Changing an antibody Fv against bacterial dihydrolipoyl dehydrogenase

The starting design is an antibody Fv that sits on a largely acidic patch of helix and loop in bacterial dihydrolipoyl dehydrogenase, or possibly one domain of it. Every structure and binding outcome here comes from computation, not experiment.

Target: MSESIKLIYKILKILEQSMDYPEFDVDRLSPEALGISASRRDALLEMLLKKGYIDGIEVKKYIGDKYNTVIGIENIKITIDGLEYLEDNSLMKKAANLAKGIAEIVS

Starting design: VH: QVQLVQSGAEVKKPGSSVKVSCKASGGTSNYYFLSWVRQAPGQGLEWMGRIITSSGKANYAQKFQGRVTITADKSTSTAYMELSSLRSEDTAVYYCARGLGGGELSLFGFAYWGQGTLVTVSS VL: DIQMTQSPSSVSASVGDRVTITCRASQGNSIYFAWYQQTPGKAPKLLIYAASTLQSGVPSRFSGSGSGTDFTLTISSLQPEDFATYYCQQRYLQKYTFGPGTKVDIK

Predicted complex (target, then binder):
Amino acid sequence: MSESIKLIYKILKILEQSMDYPEFDVDRLSPEALGISASRRDALLEMLLKKGYIDGIEVKKYIGDKYNTVIGIENIKITIDGLEYLEDNSLMKKAANLAKGIAEIVS
Amino acid sequence: QVQLVQSGAEVKKPGSSVKVSCKASGGTSNYYFLSWVRQAPGQGLEWMGRIITSSGKANYAQKFQGRVTITADKSTSTAYMELSSLRSEDTAVYYCARGLGGGELSLFGFAYWGQGTLVTVSS
Amino acid sequence: DIQMTQSPSSVSASVGDRVTITCRASQGNSIYFAWYQQTPGKAPKLLIYAASTLQSGVPSRFSGSGSGTDFTLTISSLQPEDFATYYCQQRYLQKYTFGPGTKVDIK
Repeated sequence: MSESIKLIYKILKILEQSMDYPEFDVDRLSPEALGISASRRDALLEMLLKKGYIDGIEVKKYIGDKYNTVIGIENIKITIDGLEYLEDNSLMKKAANLAKGIAEIVS
Repeated sequence: QVQLVQSGAEVKKPGSSVKVSCKASGGTSNYYFLSWVRQAPGQGLEWMGRIITSSGKANYAQKFQGRVTITADKSTSTAYMELSSLRSEDTAVYYCARGLGGGELSLFGFAYWGQGTLVTVSS
Repeated sequence: DIQMTQSPSSVSASVGDRVTITCRASQGNSIYFAWYQQTPGKAPKLLIYAASTLQSGVPSRFSGSGSGTDFTLTISSLQPEDFATYYCQQRYLQKYTFGPGTKVDIK
């Protein structure tokens, strides 16, 4: 799985977990916490927005900028489509974990 | 290997301001979180606030809101903490600190600390 | 802001003793909990992060446990260099809070 695809999954997982809190912890999606440049972080969020996996952010194009800038990250939320993406990956992880658990029992 | 070197000790009068610097070296990125933590003599640790260097945005503990300003200069890898309207109870050692590494580890505990800067507020 | 308490505030112990320090937070986030050791005149040293993960170079006699709002640091067999003050710390919604500290003194 590519590093960008791993980051997309991580972003959606963060947002799913964040539904339990009274406000969103924007530091978790900062370039620092994701380990990527600000332009790459904004590009990933724009892709997720276009896929309909997230909502609540706005993409701005500033005069002179090659790449778009994301604003309103404090309002970010996961959509039902984003939750379905996580559900599919959760089922795959559960299947892999079950197989690992069986191997540990037999050995 | 990250090293954090702070400016030297200061003696200040009540009502004045102090600005402490923290220069980072040995790191791989200008993108990091940096916190300021103080410790009054014989007292515990107090987190004052942190800055996100990618955006320059800071947030502060409620106790210090309105008196503290945290800034960073990415070109010199130096962060600053300014505390205004100083009182005698602001006498403390002031530390800069940052997390374990890049990525998700940057949000966990503070693995790297400056040597501390003693600020003494006396009339 | 989060309130943190630690118990005990101080303890007198002998070399070889098992020492247990507890920390309680008014709000919990099980991912971002850490323990520090501080000797006089020095900056704090990170011992444990993520509640139970031992920092590199820290002796295995230190261990952390807990979840939610209640966390424990254990020193299984106290050594002479372990006489210090210990602080818990939590990160919650972009802010950090330290506990008030527990001083471990020689008996």

Numbering runs sequentially along each chain, and residues without a VH or VL label belong to the target. VH R50 forms a salt bridge with D27, VL R91 with D25 and D27, and VH E104 with K10. VH CDR loops surround E32, while VL CDR3 lies along the stretch from Y21 to D27. Each trial is compared with the reference, the best design so far.

1. Problem: What does L to I at VH position 107 do to predicted affinity? Solution: It reduces it sharply. VH L107, in CDR3, rests against R28 and A33, and the variant cannot be placed reliably. Isoleucine is just as hydrophobic but branches nearer the backbone, so shape probably matters here.

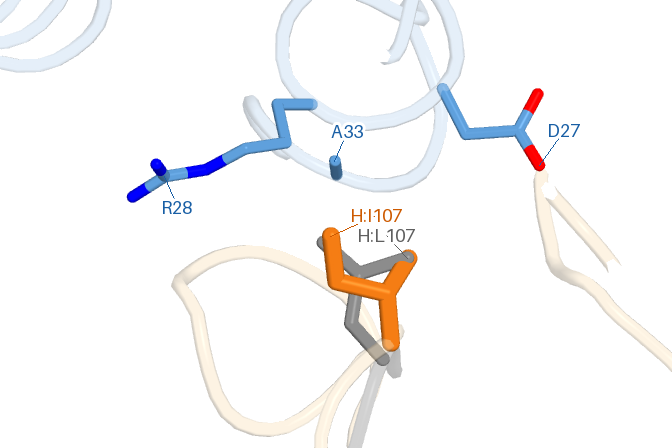
VH L to I at position 107 near target D27, R28 and A33, with the old side chain gray, the new one orange and target residues blue. Here and below, any dashes link polar atoms that lie close in one sampled model; a bond that most other predictions lack is treated as absent in the text.

2. Problem: Predict how Y to F at VH position 32 and Q to G at VL position 94 affect complex formation. Solution: It is predicted to be strongly disfavoured. VH Y32 only grazes E32, while VL Q94 lies against D25 and D27. No dependable pose emerges. Glycine may loosen VL CDR3, but either change could be responsible.

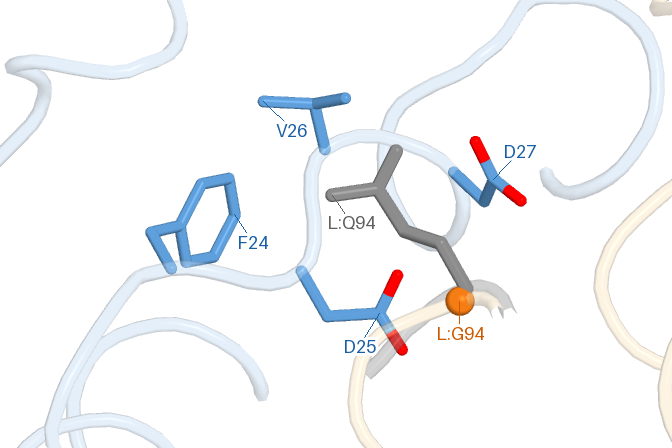
VL Q to G at position 94, overlaid on the reference pose near target D25 and D27.

3. Problem: Are G to Y at position 28, N to D at position 29 and R to P at position 91, all in VL, enhancing, neutral or detrimental? Solution: Strongly detrimental, the prediction says, with no trustworthy pose. VL G28 and VL N29 only brush Y21. Proline cannot replace the salt bridges from VL R91 to D25 and D27, a plausible but unisolated cause.

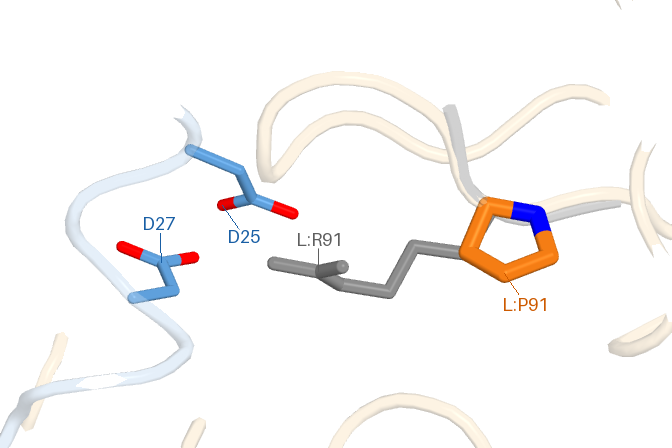
VL R to P at position 91, overlaid on the reference pose near target D25 and D27.

4. Problem: Do Y to F at VL position 32 and R to Y at VL position 91 make the binder stickier? Solution: No, it is predicted to be less sticky, and its placement is uncertain. VL Y32 hydrogen-bonds to R28, which needs the hydroxyl that phenylalanine lacks. VL position 91 again loses its charge beside D25 and D27, making it a recurring suspect.

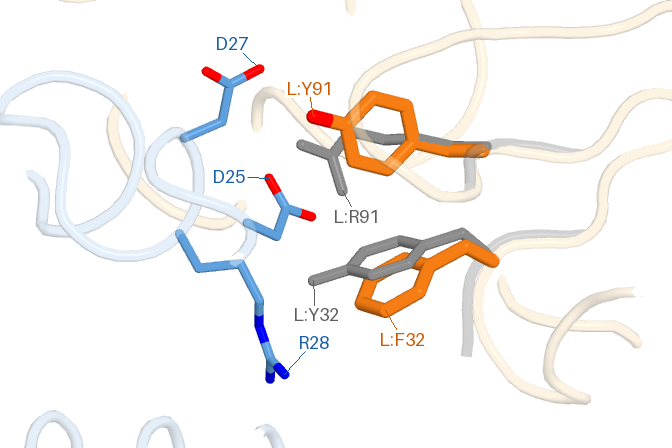
The changes at VL positions 32 and 91, overlaid on the reference pose near target D25, D27 and R28.

5. Problem: What happens to affinity with G to Y at VH position 103, S to L at VH position 106 and L to E at VL position 93? Solution: Predicted affinity falls steeply, and no pose is convincing. VH G103 shares a backbone hydrogen bond with E32, VH S106 skims E32 and A33, and VL L93 leans on E23. Added bulk may crowd VH CDR3, and the new glutamate may repel E23.

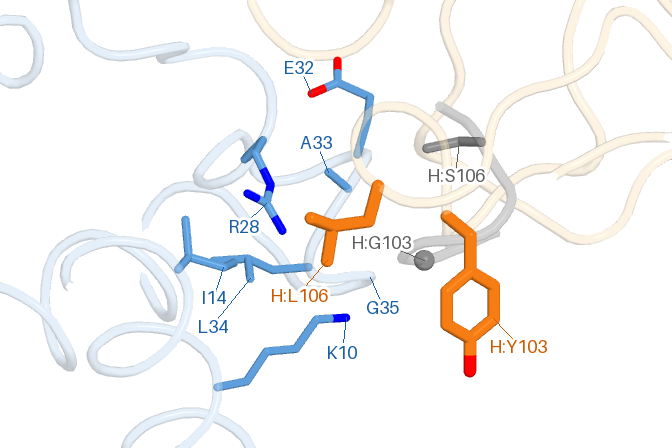
The changes at VH positions 103 and 106, overlaid on the reference pose near target E32 and A33.

6. Problem: How does Y to R at VH position 31 affect complex formation? Solution: It is predicted to be about unaffected, so the reference stays. The CDR1 tyrosine lies against P31, E32 and S37. Arginine keeps E32 and reaches I36, hydrogen-bonding to its backbone. VL also gains contacts with Y21, D25 and V26, without net benefit.

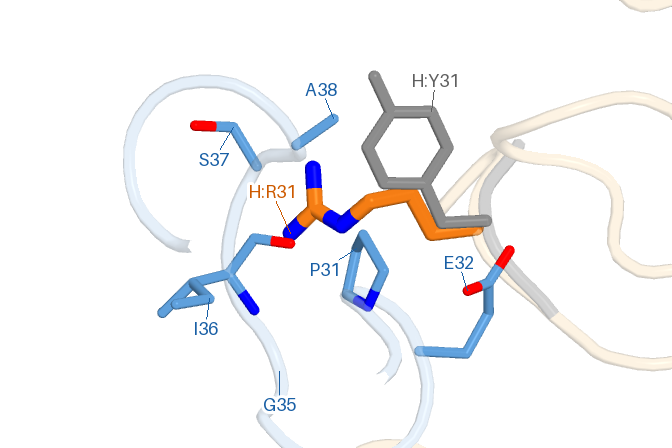
VH Y to R at position 31 near target P31, E32, I36 and S37.

7. Problem: How would you classify Y to F at position 32, R to K at position 91 and Q to A at position 94, all in VL? Solution: Strongly enhancing, by prediction, and this becomes the reference. VL F32 rests against R28 in place of hydrogen-bonding to it. VL K91 keeps the salt bridges to D25 and D27 and nestles against D27, while VL A94 largely withdraws. Contact with Y21 passes from VL Y92 to VL N29, and VL L93 reaches D25. The same charge in a less bulky arrangement may fit better, though no change earns the credit alone.

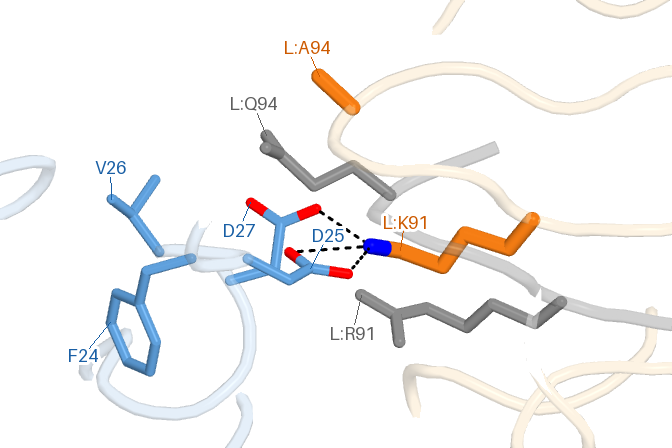
The changes at VL positions 91 and 94 near target D25 and D27.

8. Problem: Is the binder stickier with R to P at VH position 50 and S to R at VH position 54? Solution: No, it is predicted to be far less sticky and cannot be docked with confidence. In CDR2, VH R50 pairs with D27 and VH S54 hydrogen-bonds to E32. Proline removes a positive charge, and arginine may be too large to replace serine.

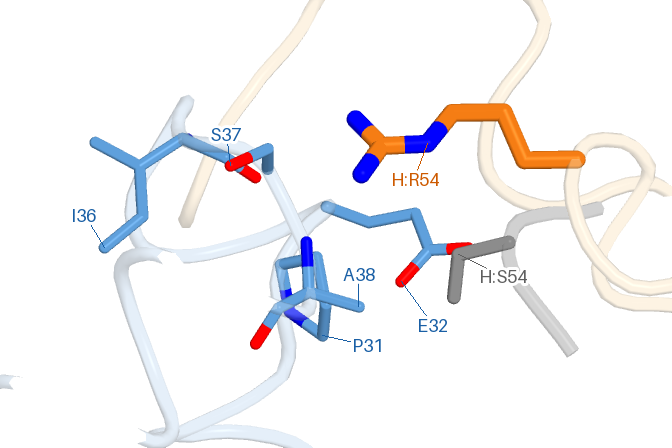
VH S to R at position 54, overlaid on the reference pose near target P31 and E32.

9. Problem: What does G to D at VH position 102 do to predicted affinity? Solution: It lowers it greatly, leaving no reliable pose. VH G102 hardly reaches E32, so lost contacts explain little. CDR3 may need glycine's backbone freedom or small size.

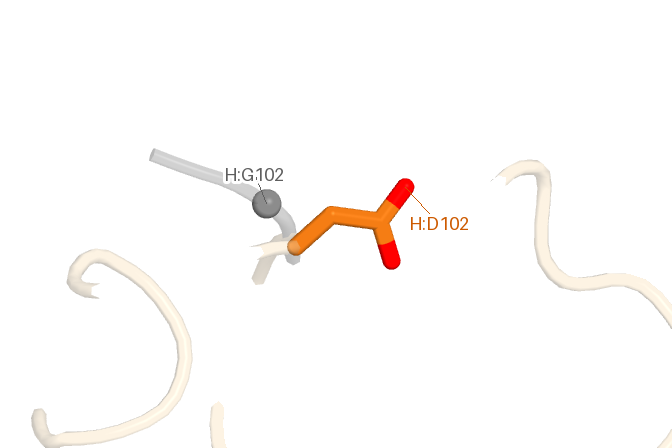
VH G to D at position 102, overlaid on the reference pose, with no target residue close enough to draw.

10. Problem: Predict complex formation after Y to F at VH position 31, F to Y at VH position 33 and A to K at VL position 94. Solution: It is predicted to be disfavoured. VH F31 lets go of E32 and S37. VH Y33 keeps E32 but trades D27 for a hydrogen bond to S30, and VL K94 only brushes V26 and D27. VH I52 moves against E32, but the backbones of VH S54 and VH G103 lose their hydrogen bonds to it. The new hydrogen bond apparently does not offset the rearrangement.

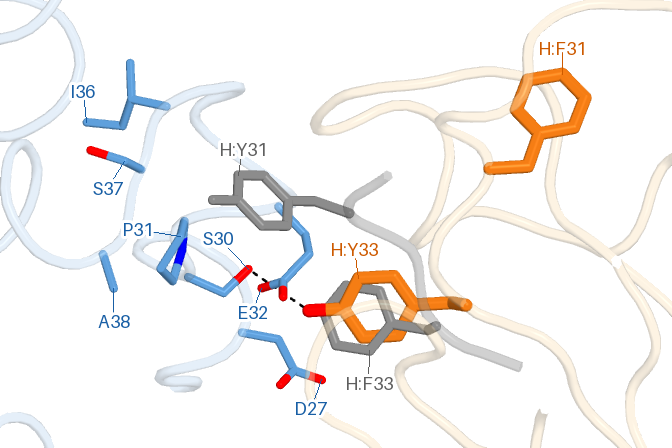
The changes at VH positions 31 and 33 near target D27, S30, E32 and S37.

11. Problem: Are G to I at VH position 103 and Y to L at VL position 92 enhancing, neutral or detrimental? Solution: The prediction is strongly detrimental, with the pose unresolved. VL Y92 only skims P22 and E23. Suspicion falls more on VH position 103, where bulk could obstruct the backbone's approach to E32, as in trial 5.

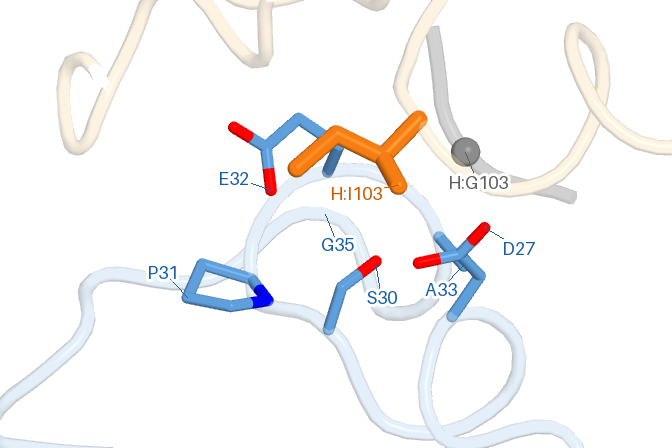
VH G to I at position 103, overlaid on the reference pose near target E32 and A33.

12. Problem: Do Y to F at VH position 31, I to D at VH position 52 and A to R at VL position 94 add stickiness? Solution: No, predicted stickiness drops greatly and no credible pose remains. VH Y31 lies against E32 and S37, and VL A94 grazes D27. VH I52 sits near D27 and E32, which could repel an aspartate, though the changes cannot be separated.

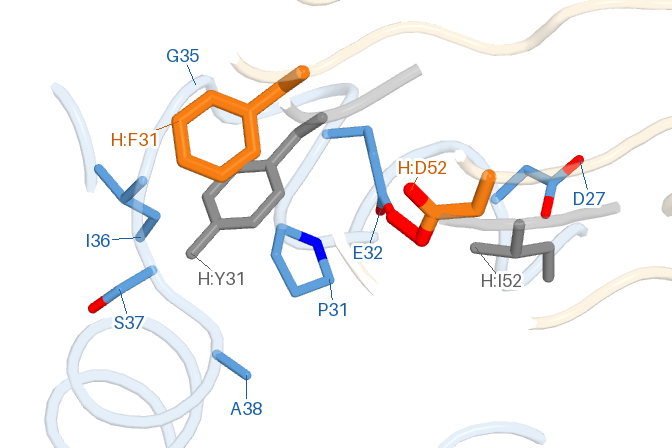
The changes at VH positions 31 and 52 near target D27, E32 and S37.

13. Problem: What does Y to T at VL position 92 do to affinity? Solution: It leaves predicted affinity about the same, and the reference stays. The faint contact with P22 and E23 disappears, while VL I31 settles against Y21. The ring seems to contribute little in this design.

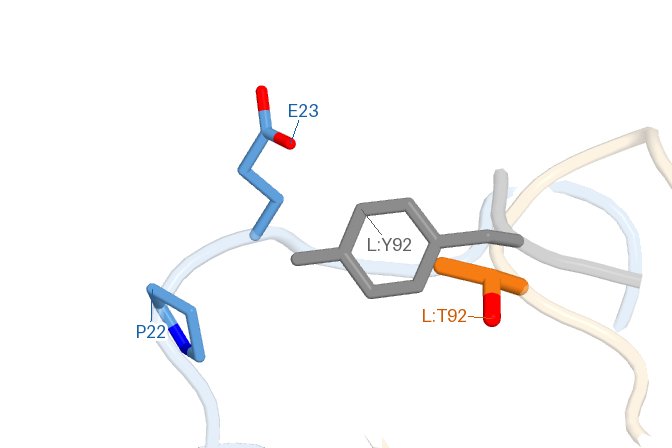
VL Y to T at position 92 near target P22 and E23.

14. Problem: How does G to Y at VH position 102 affect complex formation? Solution: It is predicted to be heavily disfavoured, with no settled pose. The glycine scarcely meets E32, yet a neutral ring fares as poorly as aspartate. This points to space or loop shape more than charge.

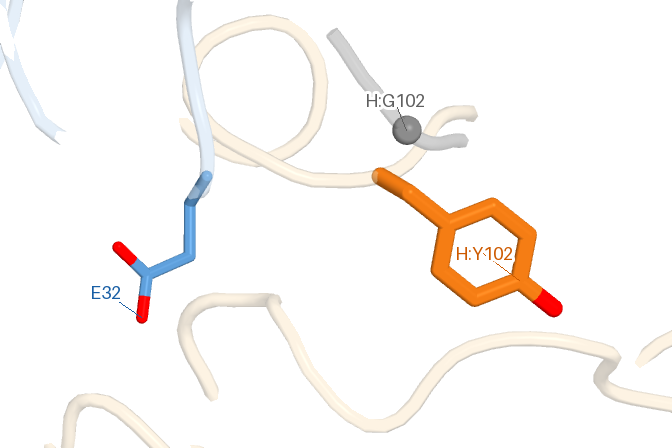
VH G to Y at position 102, overlaid on the reference pose near target E32.

15. Problem: How would you classify Y to G at VH position 31 with I to L at VL position 31? Solution: Enhancing, as predicted here, and both changes enter the reference. VH G31 gives up S37 and only brushes E32, while VL L31 grazes Q17 and R28 as isoleucine did. VL Y92 gains a hydrogen bond to E23, and VH S54 loses its backbone bond to E32. These shifts do not clearly explain the gain, but the tyrosine at VH position 31 appears dispensable.

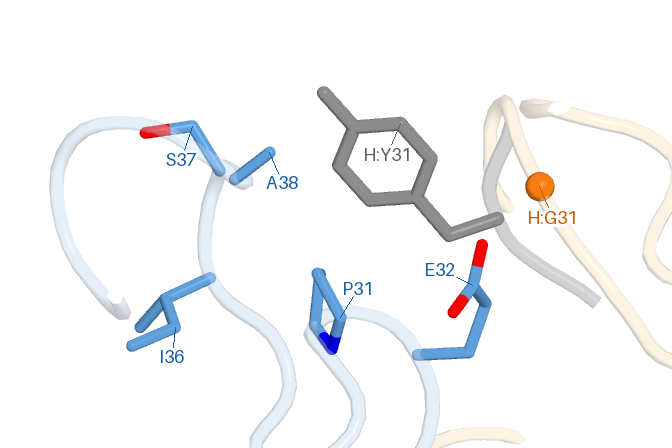
VH Y to G at position 31 near target E32 and S37.

16. Problem: Do K to Y at VL position 91 and Y to G at VL position 92 make the binder stickier? Solution: No, it is predicted to be much less sticky, and its position is unclear. The changes remove the groups that salt-bridge to D25 and D27 and hydrogen-bond to E23. Charge loss at VL position 91 again accompanies a setback, though never in isolation.

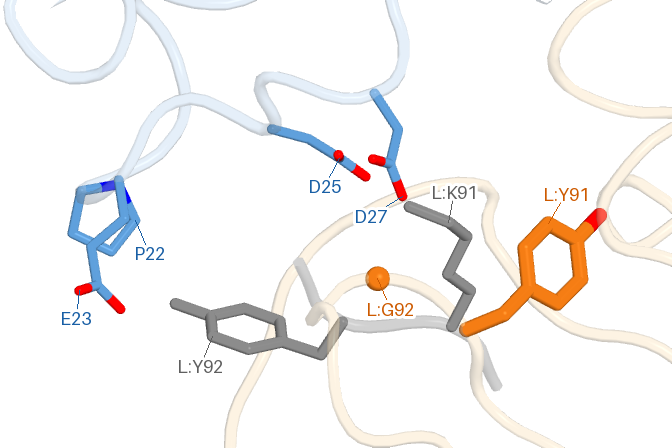
The changes at VL positions 91 and 92, overlaid on the reference pose near target E23, D25 and D27.

17. Problem: What do F to L at VH position 33 and L to I at VH position 107 do to predicted affinity? Solution: They reduce it sharply, and no firm pose is found. VH F33 lies against D27 and E32, and VH L107 against D27, R28 and A33. Isoleucine was costly alone in trial 1, so this says little about the ring.

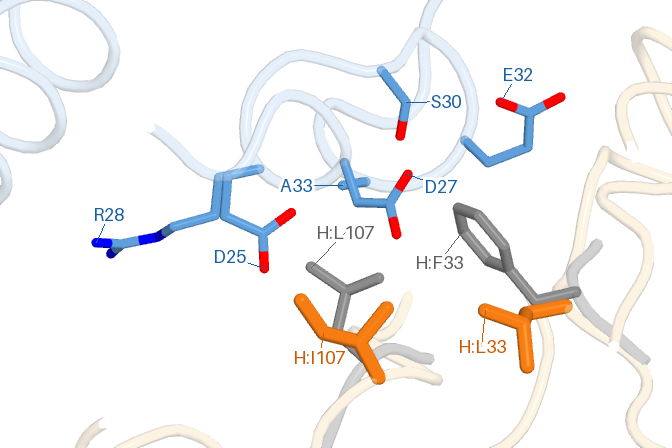
The changes at VH positions 33 and 107, overlaid on the reference pose near target D27, R28, E32 and A33.

18. Problem: Predict the effect of F to L at VH position 108 on complex formation. Solution: It is predicted to be favoured, and the change is kept. Neither residue touches the target consistently, so contacts offer no explanation. The smaller side chain may help CDR3 settle.

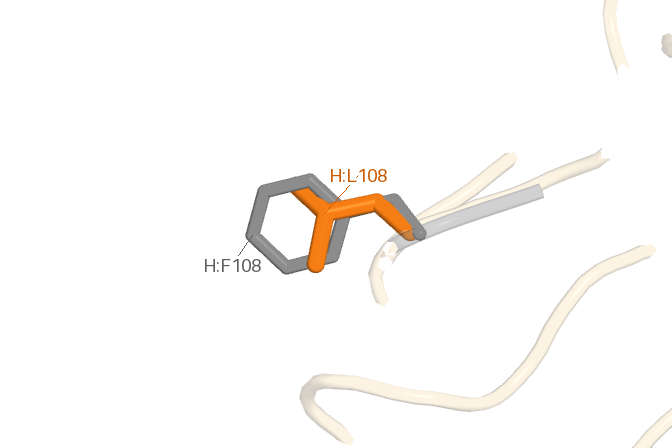
VH F to L at position 108, with no target residue close enough to draw.

The best design comes from trial 18. It carries VH G31 and VH L108 with VL L31, VL F32, VL K91 and VL A94, and is predicted to bind far better than the start, with a confidently modelled interface.

Final design: VH: QVQLVQSGAEVKKPGSSVKVSCKASGGTSNGYFLSWVRQAPGQGLEWMGRIITSSGKANYAQKFQGRVTITADKSTSTAYMELSSLRSEDTAVYYCARGLGGGELSLLGFAYWGQGTLVTVSS VL: DIQMTQSPSSVSASVGDRVTITCRASQGNSLFFAWYQQTPGKAPKLLIYAASTLQSGVPSRFSGSGSGTDFTLTISSLQPEDFATYYCQQKYLAKYTFGPGTKVDIK

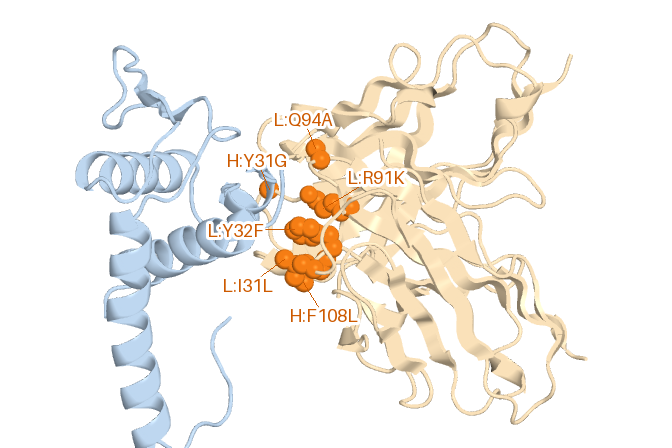
The final complex, with the target pale blue, the binder pale orange and side chains that differ from the start as orange spheres.

For this target, the predictions favour positive side chains facing D25 and D27, supplied by VL K91 and VH R50, and an acidic VH E104 opposite K10. They favour nonpolar cover over the helical residues: leucine at VH position 107 against D27, R28 and A33, VH F33 and VH I52 against E32, and VL F32 against R28. Hydrogen bonds from VH S54 to E32, VL N29 to Y21 and VL Y92 to E23 line the site, with VL L93 against E23 and D25.

The clearest things to avoid, each tested alone, are isoleucine at VH position 107 and replacing the glycine at VH position 102. Combined changes also argue, less firmly, against bulk at VH position 103, losing the charge at VL position 91 or VH position 50, and placing acids beside the target's own. Small residues serve in the best design at VH position 31 and VL position 94, so the predictions appear to favour matched charge and close fit over extra bulk.